# Shaping a minibinder against a VOC domain-containing protein

The target is a VOC domain-containing protein, and the sequence shown may be just one domain of it.

Target sequence: MDKRLLDEDEVMQICFVTDDVVKSAQWFSDLTGKPMPQEGRAAEPEEAKAIYNGQSAEVGCRIMMFKFGNIDVEFLQPGPEKSAWRDLLEEKGPGCHHIAFRTRNLTKRDAYLESKGHKLLQRGEFDGSHGRYAYYDTVKDLGVMIELLEFDKDKEAQP

The binder is a helical minibinder of 90 residues.

Starting design: MNAEDLSDEELIEIFKEGMREMVKTKSPRWVAKLKKYAQGGDLKAFHRFVQYQLGQFPLELQQPIKDALNKMSEEELAALKRDLDEIVRQ

A model of the two together, with the target as the first chain:
Amino acid sequence: MDKRLLDEDEVMQICFVTDDVVKSAQWFSDLTGKPMPQEGRAAEPEEAKAIYNGQSAEVGCRIMMFKFGNIDVEFLQPGPEKSAWRDLLEEKGPGCHHIAFRTRNLTKRDAYLESKGHKLLQRGEFDGSHGRYAYYDTVKDLGVMIELLEFDKDKEAQP
Amino acid sequence: MNAEDLSDEELIEIFKEGMREMVKTKSPRWVAKLKKYAQGGDLKAFHRFVQYQLGQFPLELQQPIKDALNKMSEEELAALKRDLDEIVRQ
Repeated sequence: MDKRLLDEDEVMQICFVTDDVVKSAQWFSDLTGKPMPQEGRAAEPEEAKAIYNGQSAEVGCRIMMFKFGNIDVEFLQPGPEKSAWRDLLEEKGPGCHHIAFRTRNLTKRDAYLESKGHKLLQRGEFDGSHGRYAYYDTVKDLGVMIELLEFDKDKEAQP
Repeated sequence: MNAEDLSDEELIEIFKEGMREMVKTKSPRWVAKLKKYAQGGDLKAFHRFVQYQLGQFPLELQQPIKDALNKMSEEELAALKRDLDEIVRQ
């Protein structure tokens, strides 16, 4: 049906995975002159409702995010469980984990990526279930994962 | 307090006391997770778990405690794991 992943969807975030999010963020703050961000609030497992490799999973992360207006630069420290974050950190060490696209139709984009052989690795919820994310295992082809982000407010704002 | 003046032993005791307090104050779900890693057989997973818990500590203590934890031998880390198992059993 669709011949492409994106219509008007935008790159919104680049993420670096690390075992020391505070150290990495401080280094980036010192380098760029951007002030240290507040650490993001982690969703409780009950709220996150993460699914990893098709199974319910209790995975978490610590996040510090720098906002540049047009794109966010995220530093992410995963918890100890296997996850899209932990798997890549263990395989390649600290580095770029994903590029994230904001979408108004995650279901449609998921179907497209699946049709191209890119497996959904992990998905979950944030912001009290008003947002959701999905990671696709594109590492073989891209070197990093692709994330799709969907926000309920985007759907409400476009009746 | 000046965290750089603390010995590794003092930093680990501060860490254990913080974990003891969290057992008293955190949700049953958090305590169950501590039990899982302290009572499980995977020392590497335990090490990652305790490193992740540093986010619950005052920022100025996080790096000093992390450095102290990273200096531990496998035997010392296993001993810490047993100490935390004892804490969660209380």

The target's site centres on a strand bearing Cys61 and Arg62 and on the stretch from Gln77 to Glu81, which runs from a strand into a loop. Around these lie Asp20, Val22, Lys23, Pro45, Glu46, Glu58, Arg86 and Glu90. The binder meets them with helices 2, 3 and 4.

All structures and outcomes here come from computational predictions of the interface, not from measurements. Each mutant is made from the running best, initially the starting design, and compared with it.

## Helix 3 and the target's Pro80 loop

Q: What is the predicted effect of Y52L on affinity for the target?

A: Predicted affinity decreases. The binder's Tyr52, on helix 3, hydrogen-bonds to the backbone of target Cys61 and packs against Cys61, Arg62, Pro78 and Gly79. Leucine has neither the hydroxyl nor the flat ring, which may be why the mutant finds no reliable pose. Tyr52 stays.

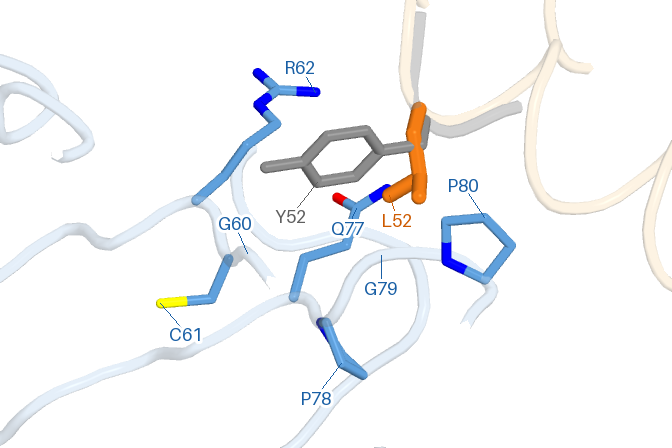
Y52L laid onto the earlier pose near target Cys61, Arg62 and Pro78, with the old side chain gray, the new one orange and target residues blue. Here and below, any dashes link polar atoms that lie close in one sampled model; the discussion ignores those that don't recur across predictions.

Q: Is R48K/Y52S predicted to be favourable or unfavourable for binding?

A: Unfavourable, in the model. The binder's Arg48, also on helix 3, forms a salt bridge with target Glu90 while sitting near the like charge of target Arg86. Lysine keeps that charge, whereas serine at 52 gives up the ring and its reach. The complex is no longer confidently placed, and neither substitution can be blamed alone. Both are dropped.

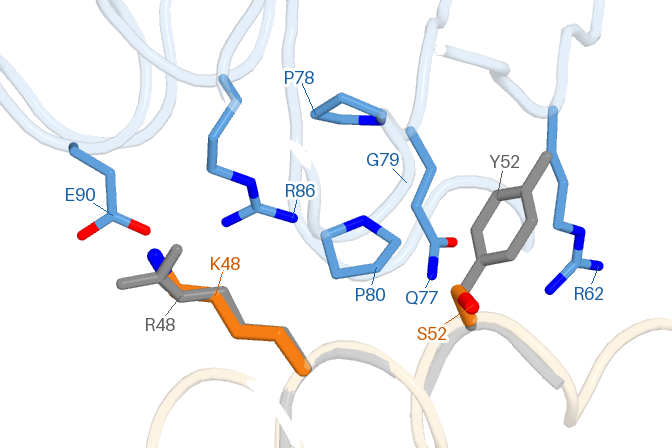
R48K/Y52S laid onto the earlier pose near target Arg62, Pro78, Arg86 and Glu90.

Q: Is Y37L/R48Y expected to increase affinity?

A: No; a decrease is expected. The binder's Tyr37, on helix 2, rests against target Pro80, and aromatic rings often pack well on proline. This mutant removes that ring along with the charge that pairs Arg48 with target Glu90. With no dependable pose, the two effects cannot be separated, and the starting design stands.

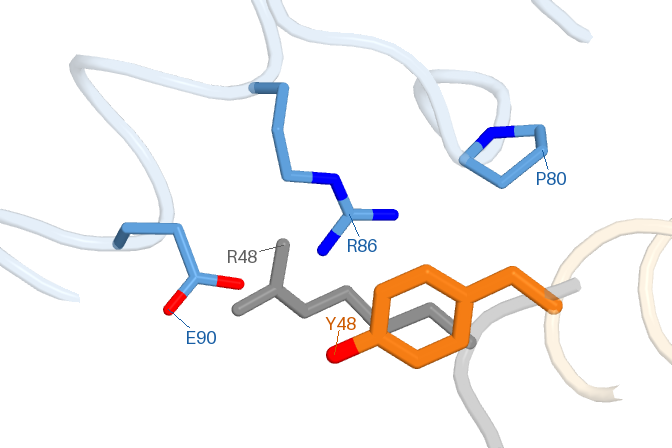
R48Y shown with target Pro80, Arg86 and Glu90.

Q: Does F49E weaken or strengthen the modelled association?

A: It weakens the modelled association. The binder's Phe49, on helix 3, also lies against target Pro80. Glutamate puts a charge where a nonpolar ring covered the proline, a plausible reason that no convincing pose emerges. Phe49 is kept.

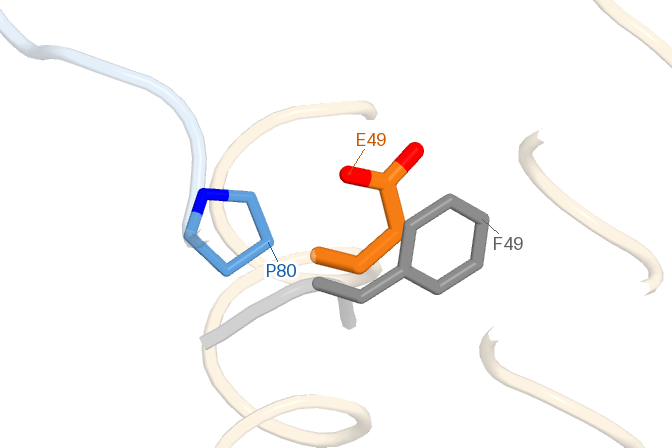
F49E shown with target Pro80.

Q: Is R48W likely to improve, impair or maintain binding?

A: It likely impairs predicted binding. Tryptophan cannot make the salt bridge from binder Arg48 to target Glu90, and its double ring may be awkward to fit here. The pose is too uncertain to show which matters, and the substitution is set aside.

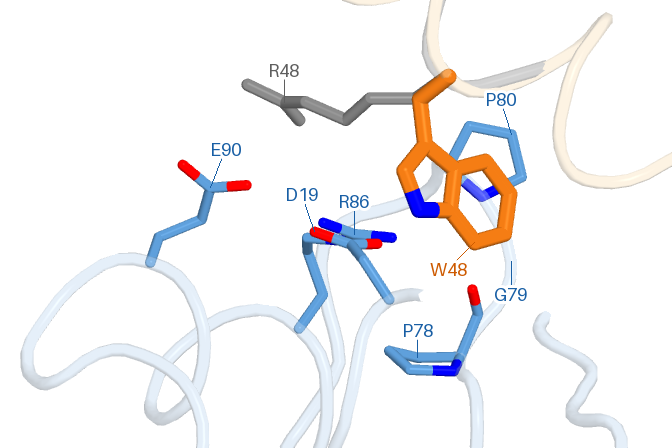
R48W laid onto the earlier pose near target Pro80, Arg86 and Glu90.

Q: How does A45Q/Q51V affect computed affinity?

A: Computed affinity increases. On binder helix 3, Ala45 only grazes target Pro80, while the longer Gln45 hydrogen-bonds to that residue's backbone. Gln51 brushes target Gln77, and Val51 has no lasting contact. Elsewhere, binder Lys66 stops packing on target Asp20. The new hydrogen bond is a plausible source of the gain, but the substitutions are not tested apart. Both enter the running best.

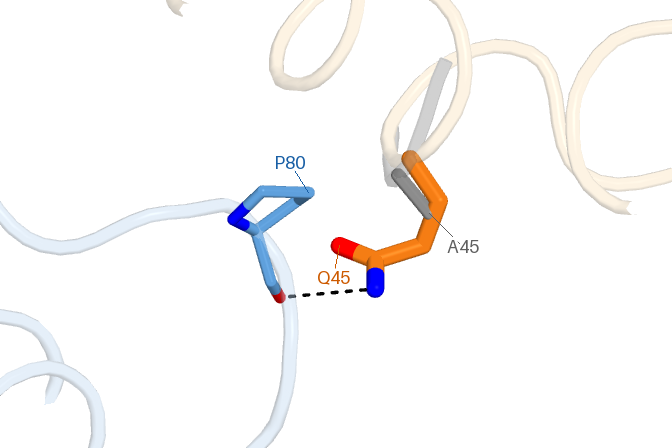
A45Q shown with target Pro80.

## Helix 4 and the flanking contacts

Q: Does the model find Y37G/Q63Y favourable or unfavourable for binding?

A: It predicts a strongly unfavourable effect. In the running best, binder Tyr37 packs on target Pro80 and Glu81 and hydrogen-bonds to Glu81. Glycine removes that side chain and tends to loosen helices. On helix 4, Gln63 only skims target Asp20, and tyrosine adds bulk there. Either change could account for the lack of a reliable pose, and neither is kept.

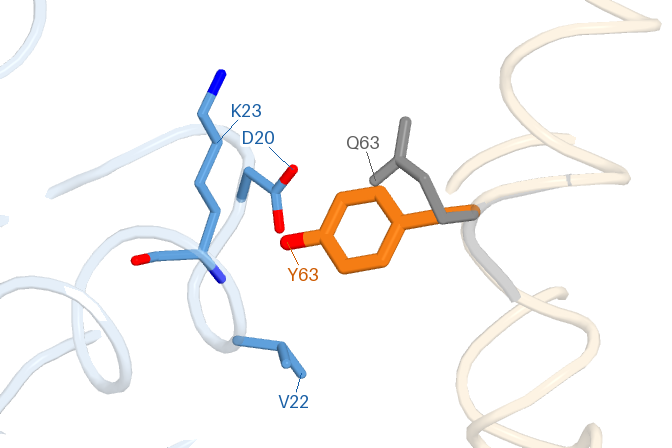
Q63Y laid onto the earlier pose near target Asp20, Val22 and Lys23.

Q: Is Q62I expected to raise affinity for the target?

A: No; a large decrease is expected. The binder's Gln62, on helix 4, hydrogen-bonds to the target's Arg62. Isoleucine has no polar group to offer the arginine, and the mutant cannot be placed with confidence. The hydrogen bond appears important, and Gln62 remains.

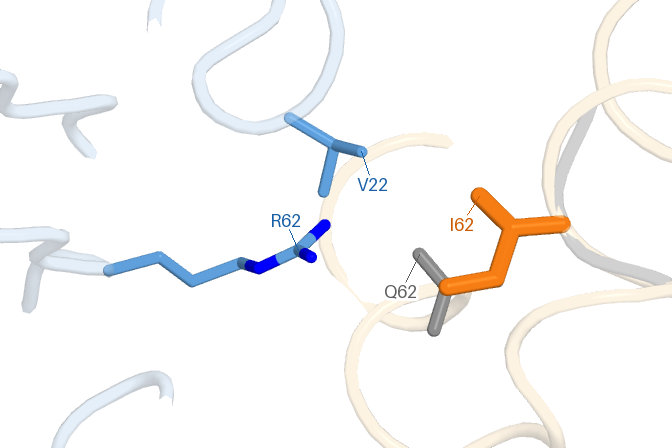
Q62I laid onto the earlier pose near target Val22 and Arg62.

Q: Is Q45K predicted to weaken or strengthen the association?

A: It is predicted to weaken it. Binder Gln45 hydrogen-bonds to the backbone of target Pro80, whereas Lys45 makes only glancing contact, as alanine did. This suggests that the well-placed amide matters more than length alone. Gln45 is retained.

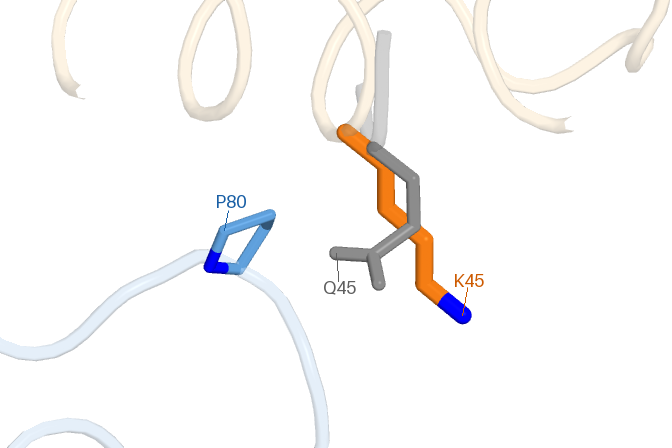
Q45K shown with target Pro80.

Q: Would Q63T improve, impair or maintain predicted binding?

A: It likely improves predicted binding by a wide margin. Where binder Gln63 hardly meets target Asp20, Thr63 hydrogen-bonds to it, and a short side chain bearing a hydroxyl seems well placed for this carboxylate.

The wider interface shifts too. Binder Arg48 now packs on target Glu90, and binder Lys66 packs on Asp20 again. On helix 2, Arg29 loses its packing on target Glu46 and its salt bridge to target Glu58, while Lys33 loses a hydrogen bond to the Glu58 backbone. The mutant becomes the running best.

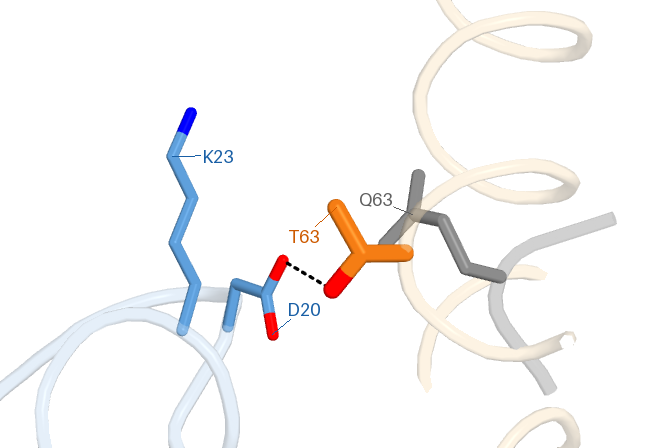
Q63T shown with target Asp20 and Lys23.

## Helices 3 and 4, from target Glu90 to Arg62

Q: What does K44E do to predicted affinity?

A: Predicted affinity decreases. Binder Lys44, on helix 3, lies at the edge of contact with target Glu90, and Glu44 holds no steady contact with the target. Placing one negative charge near another probably costs something, even though binder Arg29 recovers its salt bridge to target Glu58. Lys44 stays.

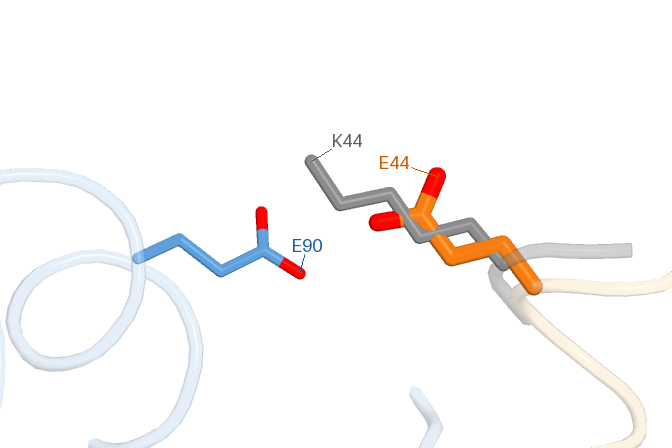
K44E shown with target Glu90.

Q: Is Y52E computed to be favourable or unfavourable for binding?

A: It is computed to be very unfavourable. Binder Tyr52 still hydrogen-bonds to the target's Cys61 backbone, and its packing now extends to Pro80. Glutamate might seem a partner for target Arg62, but no trustworthy pose results. As with leucine and serine, the missing ring is a likely cause. The running best is unchanged.

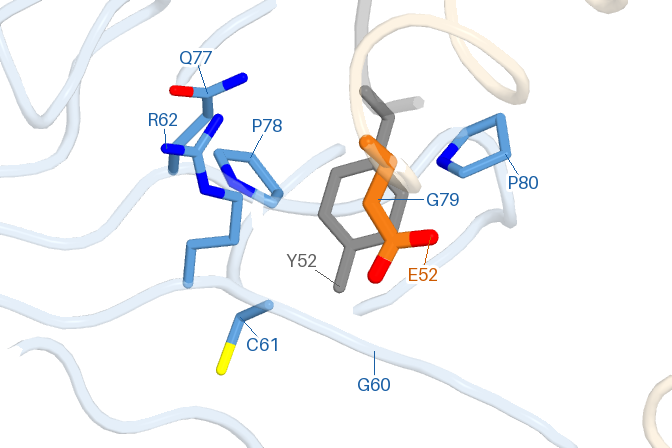
Y52E shown with target Cys61, Arg62, Pro78, Gly79 and Pro80.

Q: Should Q62R/T63K be expected to increase affinity?

A: No; a steep decrease is expected. Binder Gln62 and Thr63 hydrogen-bond to target Arg62 and Asp20, respectively. The substitutions bring long, positive side chains near the target's Arg62 and Lys23, so repulsion may contribute. The pose is uncertain, however, and the loss cannot be divided between them. Both are discarded.

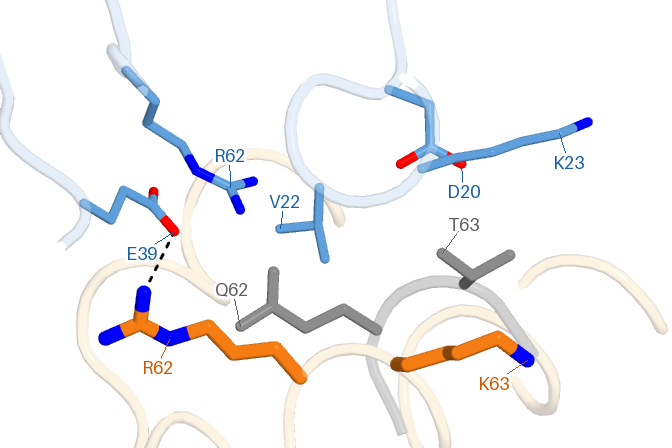
Q62R/T63K shown with target Asp20, Lys23, Glu39 and Arg62.

Q: Does Y52W weaken or strengthen the computed association?

A: It weakens the computed association. Binder Trp52 keeps the packing on target Cys61, Arg62, Pro78, Gly79 and Pro80, and adds Gly60, but loses the hydrogen bond to the Cys61 backbone. An aromatic ring thus seems enough to hold the pose, while tyrosine's hydroxyl supplies something that extra surface cannot replace. Tyr52 is kept.

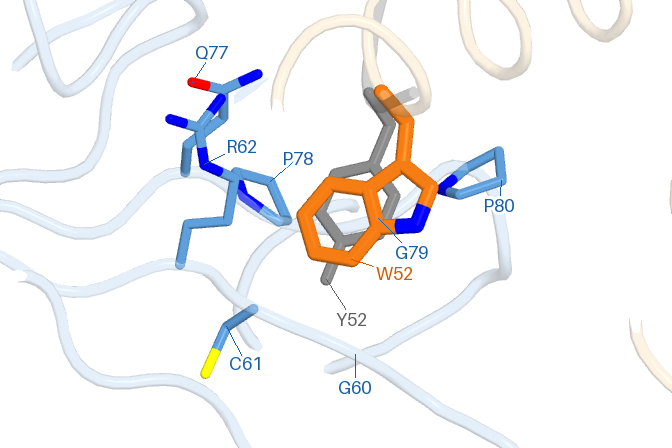
Y52W shown with target Gly60, Cys61, Arg62 and Pro78 to Pro80.

Q: Is R48Y likely to improve, impair or maintain binding?

A: It likely improves predicted binding. In the running best, binder Arg48 packs on target Pro80, Arg86 and Glu90, attracted by the glutamate but close to the arginine's like charge. Tyr48 keeps the packing and sheds both the salt bridge and the repulsion. Binder Lys44 now forms a salt bridge with Glu90, perhaps compensating, and binder Arg29 pairs with target Glu58 again.

The earlier Y37L/R48Y loss may therefore reflect Y37L or the different starting background. Tyr48 joins the running best.

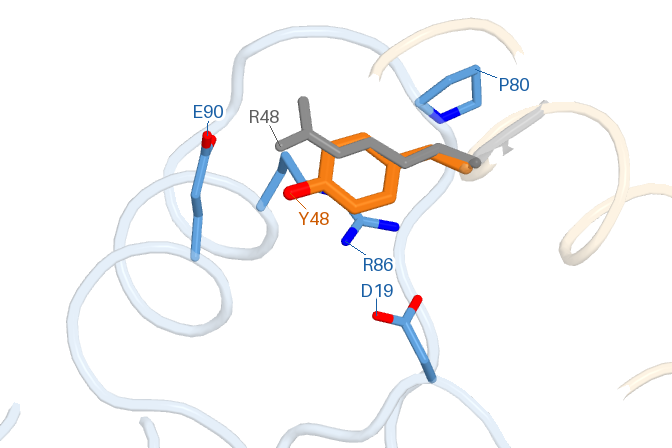
R48Y shown with target Pro80, Arg86 and Glu90.

Q: What effect does G55Y have on modelled affinity?

A: Modelled affinity decreases. Binder Gly55, on helix 3, scarcely reaches target Arg62, while Tyr55 packs against target Arg41 and Arg62. These added contacts do not explain the decline, but they show that more contact need not make a better design. Gly55 remains.

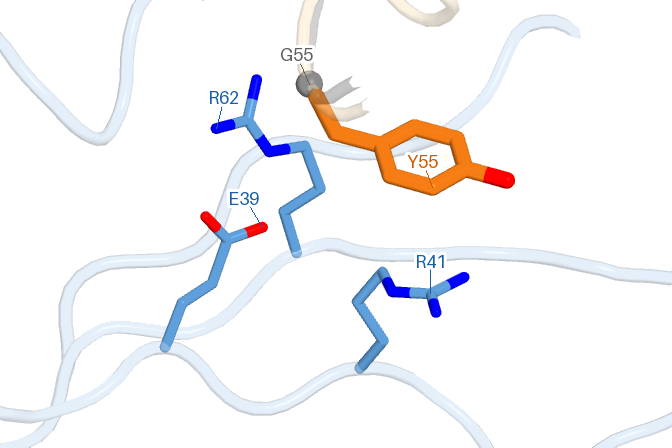
G55Y shown with target Glu39, Arg41 and Arg62.

Q: Is Q62Y predicted to be favourable or unfavourable for binding?

A: It is predicted to be highly unfavourable. Binder Tyr62 gives up glutamine's hydrogen bond to target Arg62, instead bonding to target Asp20 and packing on Val22. Binder Thr63 loses its own bond to Asp20, and Tyr52 loses its packing on target Pro80. Binder Lys66 no longer sits near the like charge of target Lys23, but this seems small compensation. The ring appears to disturb neighbouring contacts, and Gln62 is retained.

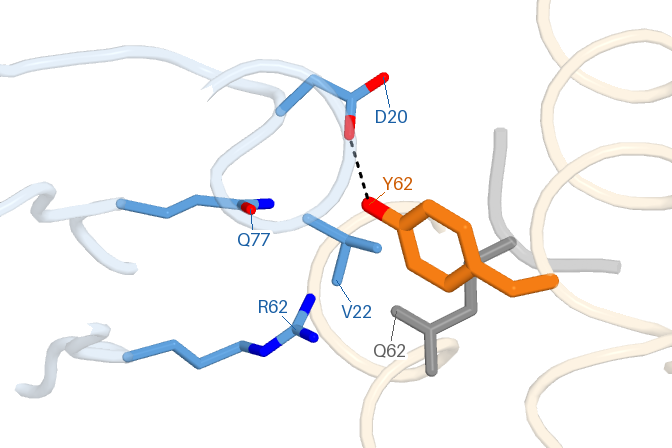
Q62Y shown with target Asp20, Val22, Arg62 and Gln77.

Q: Is Y48W expected to increase affinity?

A: No; a large decrease is expected. Binder Trp48 packs on target Pro80, Arg86 and Glu90 just as Tyr48 does, so the contacts leave the drop unexplained. Tryptophan also fares worse than arginine here, hinting that its size or shape fits poorly. Tyr48 stays.

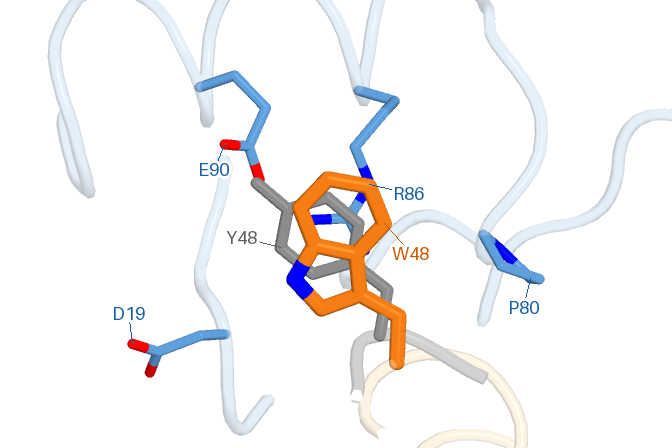
Y48W shown with target Pro80, Arg86 and Glu90.

## The whole interface

The best design overall carries A45Q/R48Y/Q51V/Q63T. It is predicted to bind far better than the starting design, with a confidently modelled interface.

Final design: MNAEDLSDEELIEIFKEGMREMVKTKSPRWVAKLKKYAQGGDLKQFHYFVVYQLGQFPLELQTPIKDALNKMSEEELAALKRDLDEIVRQ

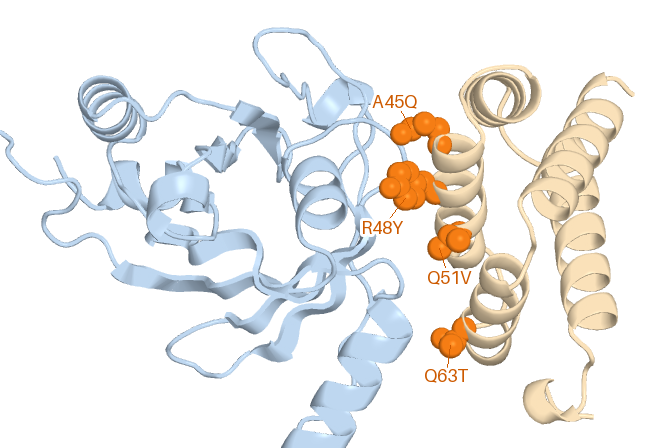
The whole final complex, with the target pale blue, the binder pale orange and the side chains that differ from the start as orange spheres.

## What this target wants

At the centre, the predictions favour tyrosine at binder position 52, with its ring against target Cys61, Arg62 and Pro78 to Pro80, and a hydrogen bond to the Cys61 backbone. They favour further rings around target Pro80: Phe49, Tyr48 in the improved background, and probably Tyr37, which is changed only alongside other positions. Glutamine is preferred to lysine at 45, though its hydrogen bond is not among the final design's main contacts.

On helix 4, the predictions favour neutral polar side chains, with Gln62 bonding to target Arg62 and Thr63 to target Asp20. At the rim, Lys44 suits target Glu90. Binder Arg29, Lys33 and Lys66 also pair with acidic target residues, and Leu59 packs on target Val22, but these positions are untested.

The predictions disfavour glutamate at binder positions 44, 49 and 52, tryptophan at 48 or 52, tyrosine at 55, and every tested replacement of Tyr52 or Gln62. On this target, they tend to reward well-placed hydrogen bonds and snugly fitting rings over added bulk.